Student: An aspartate sits beside a leucine at one edge of this site, charge next to grease. Which protein is it?

Tutor: A SnoaL-like domain-containing protein. The outcomes we discuss are computational estimates drawn from predicted structures, and none has been measured.

Student: So the target is: MTAHTTAAAARIAPALTRWQQGIGAGDLDRIASAFTTDALFQGLLPEHSIGRAGVVAYYASQPVPLTVEYDVLRAHDLGDDAVVAYLEALFHLEGRDDIVTHLTLVFEREADDLLISHYHVSRVN

And the starting minibinder is: SPAELRAILLEVIEEALEIAENSPPDSEDWAEVIDALLEIAGDESFSEKYRNAARRMAEQLRRKAEQ

A model of the two together, with the target as the first chain:
Amino acid sequence: MTAHTTAAAARIAPALTRWQQGIGAGDLDRIASAFTTDALFQGLLPEHSIGRAGVVAYYASQPVPLTVEYDVLRAHDLGDDAVVAYLEALFHLEGRDDIVTHLTLVFEREADDLLISHYHVSRVN
Amino acid sequence: SPAELRAILLEVIEEALEIAENSPPDSEDWAEVIDALLEIAGDESFSEKYRNAARRMAEQLRRKAEQ
């Protein structure tokens, strides 16, 4: 991680931590809390969703327990109220092959938190 | 249709999230949304994936009600 991405990465770390910990615990409320109320979500499926319900449905529908490890490769402030970030994320599925992904995430302020407002993923492997 | 079934699931989950935030766990609204989720969980017209999602959401609402 370069020095110029450190400050923006720190601003988004709380939402990413909620997302990662929520996924690892299978905690749907905690996962949803990492996203804005009207977040656009594109998982590894053709359909996208708007709102936290789609995020919940996506992660609740996973057939096996899931964990994620990630690295913030780029993070860029878009003023005081937004960050765009590019991540590599490794999803470990219990009993199945890992999925390596790249993520583009937009974070926007909702109340006092910078939360994920746009989630788009591509599979690398 | 598959798209209509997905929309039904998402509507029920959206209602569940709103009720969990805004209603007491012993309210009739809470019980009704859990029942709606469990109805989806047992309805074979929904895919296994969607039935599992509804079941897990219902289970987490019940667990939250017990806090």

What about binder substitutions L10W and R56N? L10 grazes target A53, G54 and A57, while R56 packs on target A60 and hydrogen-bonds to its backbone.

Tutor: Predicted binding is much weaker. The binder moves elsewhere, with W10 against target V106, E108 and H118, and N56 against L78. Added bulk or the lost hydrogen bond may disfavor the original site.

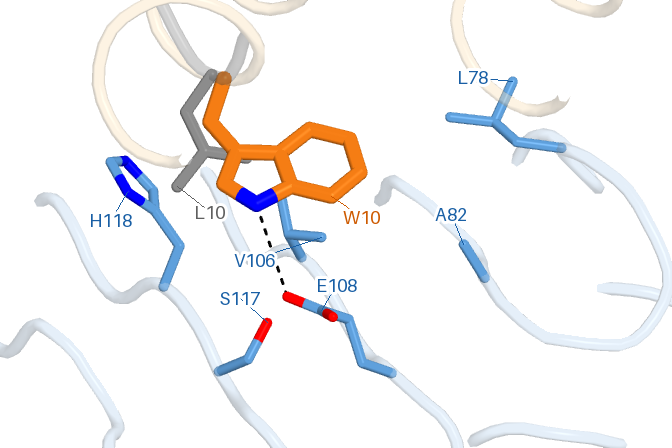
L10W near target V106, E108 and H118, with the old side chain gray, the new one orange and target residues blue. These views use one predicted model apiece and draw its polar contacts as dashes; some don't hold up in repeat predictions, and the text doesn't count them.

Student: And R6Q, A53R, M57F and Q60N? On the target, R6 holds E47 and H48, binder A53 meets A60 and S61, M57 brushes L28 and V56, and Q60 hydrogen-bonds to the G26 and L28 backbone.

Tutor: This is a far poorer predicted binder, with no reliable placement. Arginine may not fit the alanine's space.

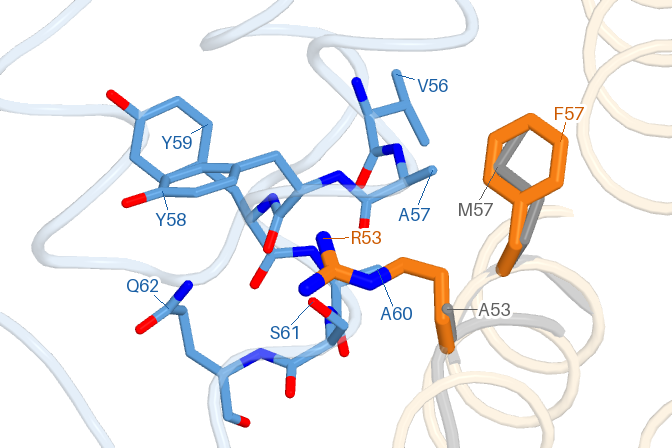
A53R and M57F beside target V56, A60 and S61.

Student: E21P with A53G? E21 has no lasting contact, and binder A53 rests on target A60 and S61.

Tutor: Predicted binding falls sharply, and the pose is uncertain. Proline and glycine both tend to destabilize helices, which could explain it.

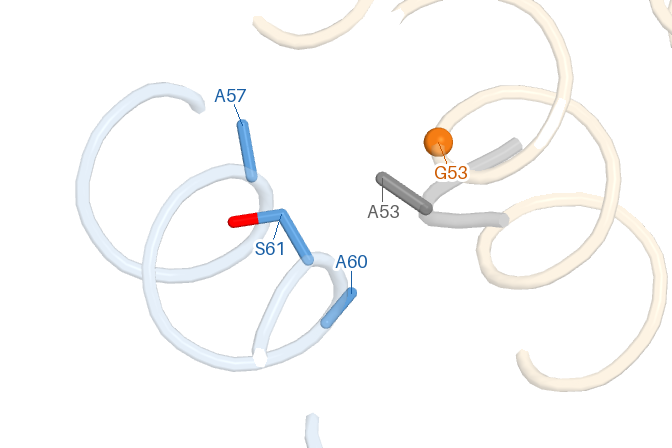
A53G beside target A57, A60 and S61.

Student: L10W, E14Y, N52Y and R56F? L10 and E14 graze target A53, N52 grazes target A60, and R56 bonds to its backbone.

Tutor: Much weaker predicted binding, without a settled pose. Four aromatic rings may crowd a surface of such small residues.

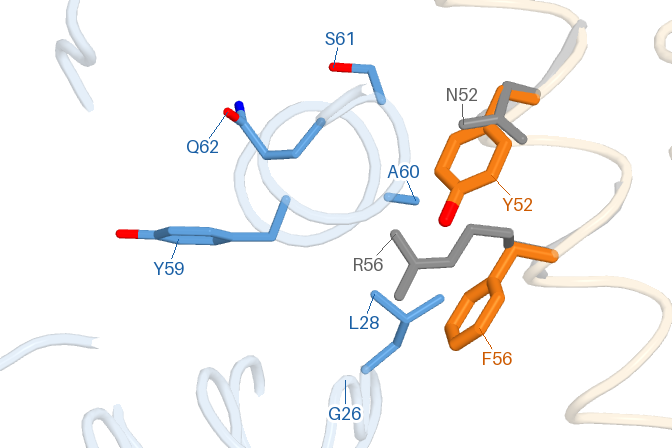
R56F and N52Y near target Y59, A60 and S61.

Student: K49R and N52I? K49 lies against target S61, and N52 just reaches target A60.

Tutor: Predicted binding is stronger, and this becomes the parent sequence. R49 packs on target L45 as well as S61, I52 skims A60 and S61, and binder K64 adds packing on D29. Arginine's reach may help, though isoleucine could contribute too.

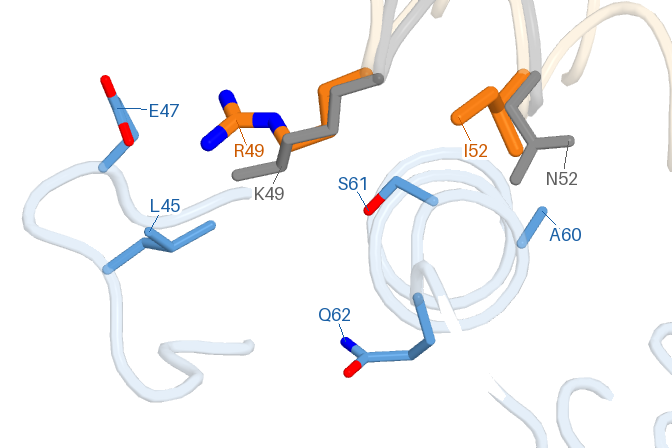
K49R and N52I near target L45, A60 and S61.

Student: L10H, I13L, R49N and M57L? L10 grazes the target helix where I13 packs on A53, V56 and A57. R49 covers target L45 and S61, and M57 meets L28.

Tutor: The variant is a much poorer predicted binder, with no dependable pose. Asparagine may be too short to replace R49, but the cause isn't isolated.

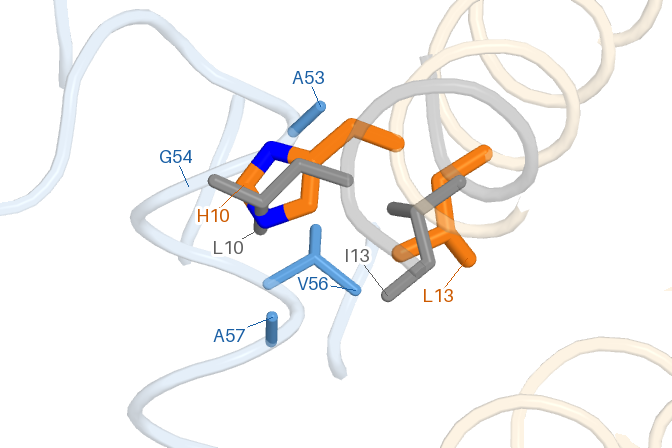
I13L and L10H against target A53, V56 and A57.

Student: E14A, R49F, I52V and Q60A? E14 and I52 touch the target lightly, R49 lies on its L45 and S61, and Q60 bonds to its G26 and L28.

Tutor: Predicted binding is far weaker. F49 keeps both partners, but the new alanine at 60 only brushes target L28, and binder A53 leaves S61. Losing the glutamine's hydrogen bonds probably contributes.

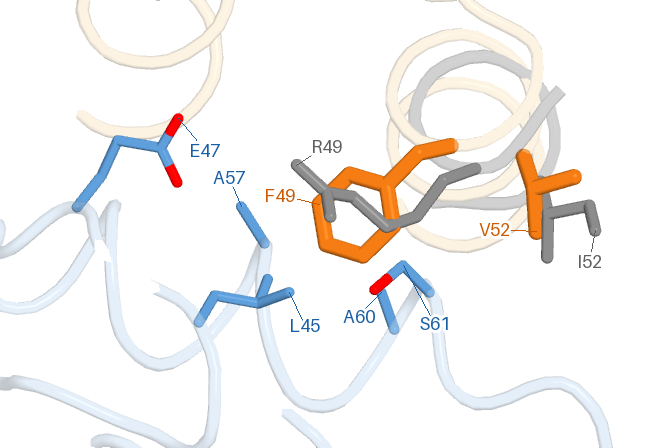
R49F and I52V near target L45, A60 and S61.

Student: L9R, L10Q, E14N and I52Y? All four originals only skim the target, around A53, A57 and A60.

Tutor: Predicted binding drops steeply, and no pose is convincing. The two leucines may support the binder's fold despite their light contact.

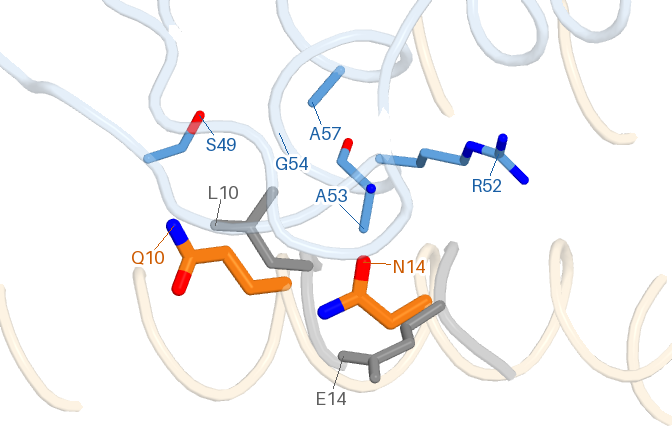
L10Q and E14N near target R52, A53 and G54.

Student: E11D and Q60H? E11 has no steady partner, while Q60 bonds to the target backbone at G26 and L28.

Tutor: Predicted binding is about the same, so the parent sequence stays. H60 packs on target L28 and D29 and hydrogen-bonds to D29, apparently an even trade. Binder I52 gains target S61, while M57 loses L28.

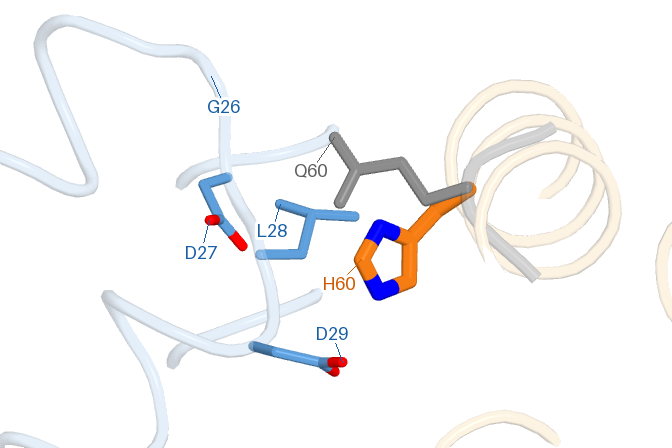
Q60H beside target G26, L28 and D29.

Student: L10Q, R49S, M57F and K64R? On the target, L10 grazes A53, R49 covers L45 and S61, M57 meets L28, and K64 forms a salt bridge with D29.

Tutor: A far poorer predicted binder, with no trustworthy placement. Serine is unlikely to span R49's partners, though any of the four could matter.

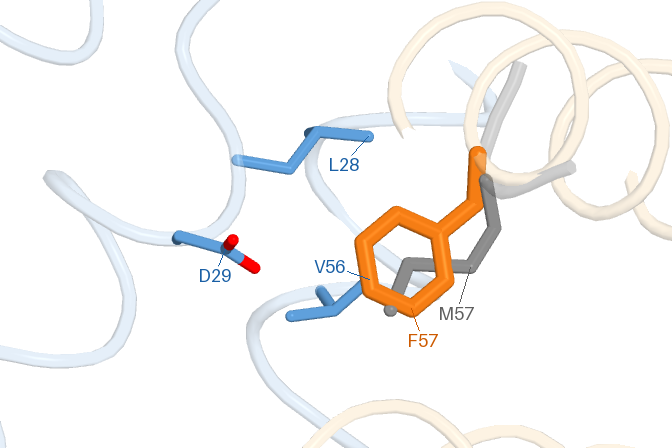
M57F near target L28, D29 and V56.

Student: R49Y, A53L, Q60F and K64R? These originals line the binder's third helix, touching target L45, S61, A60, L28 and D29.

Tutor: Predicted binding is much weaker and the pose unresolved. Leucine may crowd the alanine's slot, and phenylalanine's ring cannot replace Q60's hydrogen bonds.

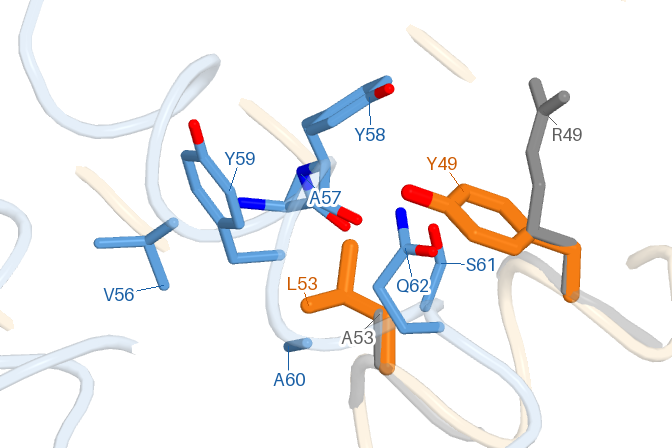
R49Y and A53L near target A57, A60 and S61.

Student: R6A, L9I, L10N and L17I? R6 holds target E47 and H48, L9 and L10 graze A57, and L17 packs on R52 and V56.

Tutor: Predicted binding is weaker, and the binder shifts. N10 bonds to the target backbone at R52 and A53, E14 pairs with R52, and I17 moves to D29 and A32. But A6 has no steady partner and R49 loses both of its own, which seemingly outweighs the gains.

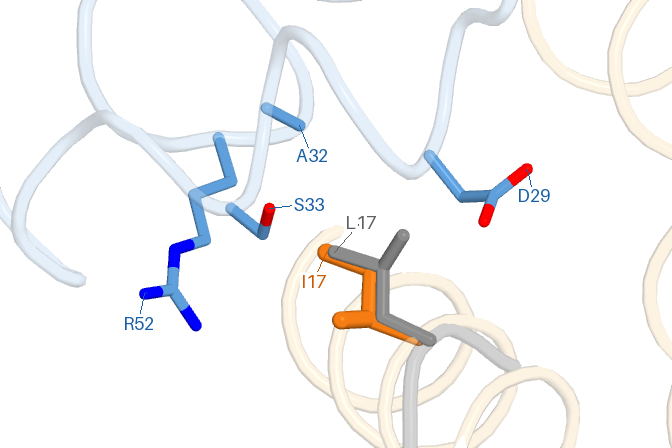
L17I near target D29, A32 and R52.

Student: R6H and Q60R? R6 packs on target E47 and bonds to the H48 backbone, and Q60 bonds to target G26 and L28.

Tutor: This is a poorer predicted binder. H6 keeps only target E47, and R60 forms a salt bridge with D29. That may not repay the backbone bonds both positions lose.

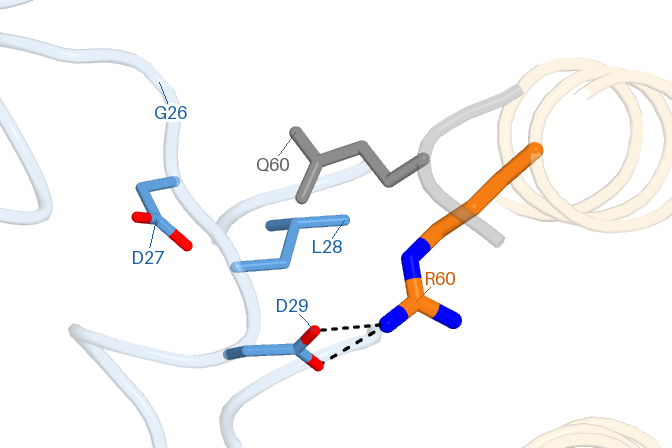
Q60R beside target G26, L28 and D29.

Student: L9M and R49M? L9 brushes target A57, and R49 packs on target L45 and S61.

Tutor: Predicted binding weakens greatly. M9 loses its faint contact and M49 keeps both partners, so the contacts don't explain a drop this large.

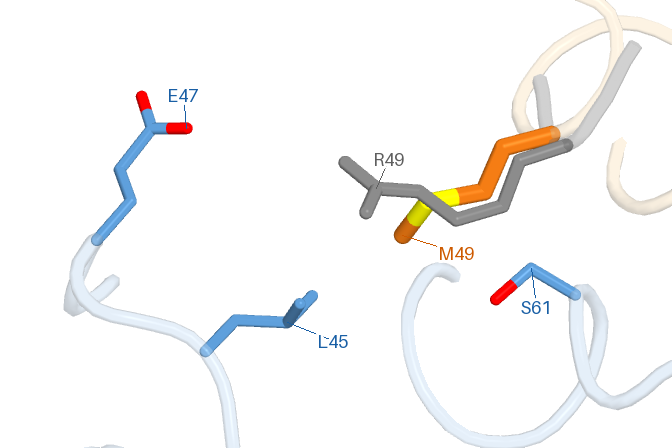
R49M near target L45, E47 and S61.

Student: L9M, R49E, I52L and R56M? L9 and I52 skim the target, R49 covers its L45 and S61, and R56 bonds to its backbone at A60 and Q62.

Tutor: Far weaker predicted binding, with no firm pose. Methionine cannot donate those bonds, and glutamate might be repelled by target E47.

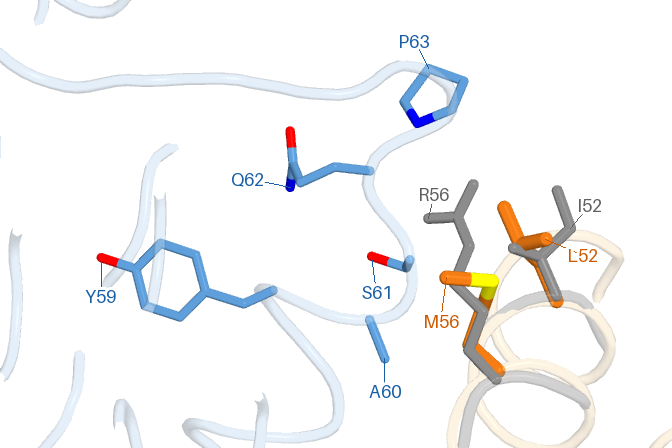
R56M and I52L near target A60, S61 and Q62.

Student: E14D, L17D, A53L and Q60R? On the target, E14 grazes A53, L17 covers R52 and V56, binder A53 meets A60 and S61, and Q60 holds G26 and L28.

Tutor: It is a much poorer predicted binder, and its placement is unclear. Putting a charge against the nonpolar target V56 is one plausible cost.

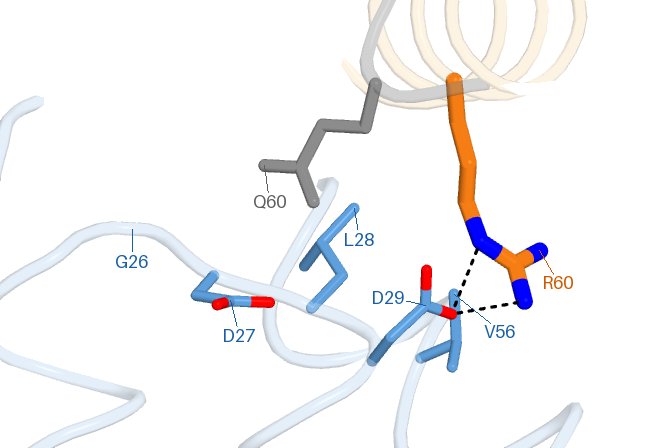
Q60R near target D27, L28 and D29.

Student: A20I, E28P, M57F and Q60H? Binder A20 and E28 lack steady partners, M57 packs on target L28, and Q60 bonds to target G26 and L28.

Tutor: Predicted binding is stronger, making this the parent sequence. I20 and binder L17 now pack on target D29, and F57 covers L28 and V56. H60 packs on D27 and L28 and bonds to D29. P28 makes no steady contact, and R6 loses target E47. Q60H brought no gain alongside E11D, so the added packing may matter more.

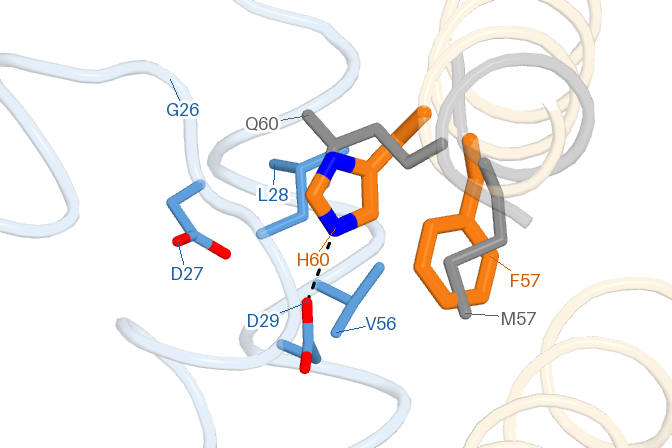
Q60H and M57F against target D27, L28, D29 and V56.

Student: A3R and R62Q? Neither original touches the target consistently.

Tutor: Predicted binding is essentially unchanged, and the parent sequence is kept. Neither replacement finds a steady partner, which probably explains it.

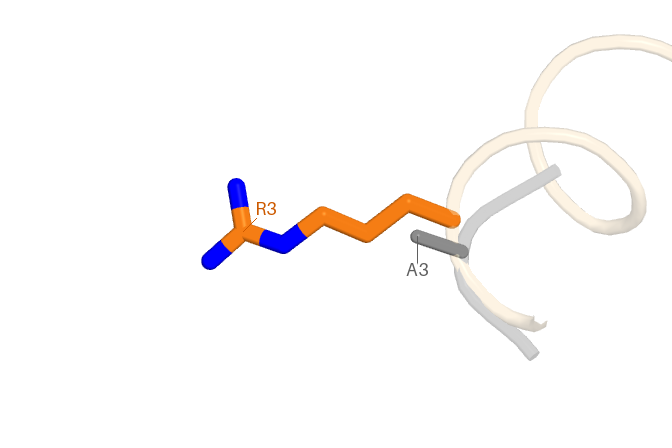
A3R, with no target residue close enough to be drawn.

Student: L10N, R49W, H60K and K64H? L10 now packs on target A53, R49 also hydrogen-bonds to target S61, and H60 and K64 both hold D29.

Tutor: Predicted binding is much weaker, with no credible pose. Disturbing both ends of the third helix's contact strip may be too costly.

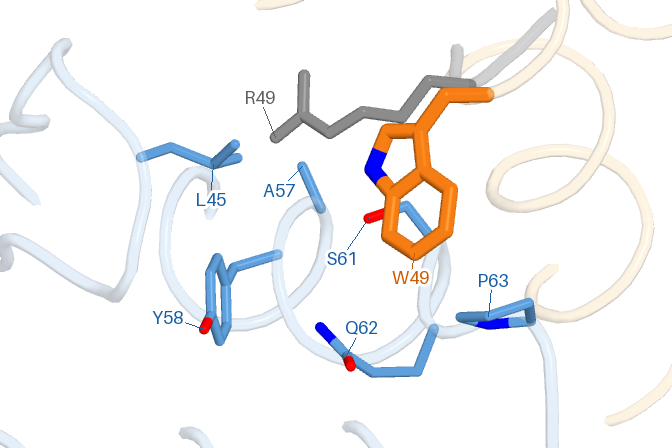
R49W near target L45, S61 and Q62.

Student: Which design comes out best?

Tutor: The one carrying A20I, E28P, K49R, N52I, M57F and Q60H. It is a far better predicted binder than the start, with a confidently modelled interface.

Its sequence is: SPAELRAILLEVIEEALEIIENSPPDSPDWAEVIDALLEIAGDESFSERYRIAARRFAEHLRRKAEQ

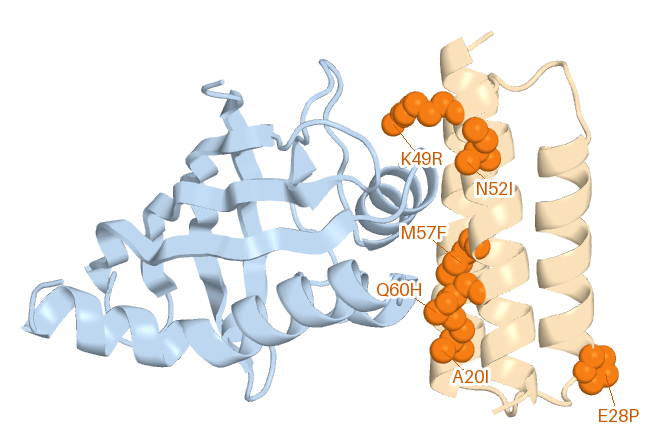
The final complex, with the target pale blue, the binder pale orange and the changed side chains as orange spheres.

Student: So what does this target want?

Tutor: The predictions favor nonpolar binder residues L10, I13, L17 and F57 over target A53, V56, A57 and L28, with a small alanine at binder position 53. Around target D29, they favor I20 for packing, H60 for a hydrogen bond and K64 for a salt bridge. Arginines hold the rest: R6 at the target's H48 backbone, R49 at L45 and S61, and R56 at the A60 and Q62 backbone.

They disfavor replacing those arginines, putting polar or bulky residues at binder position 10, and changing the size of binder residue 53. Every variant changes several residues, so these preferences remain inferences.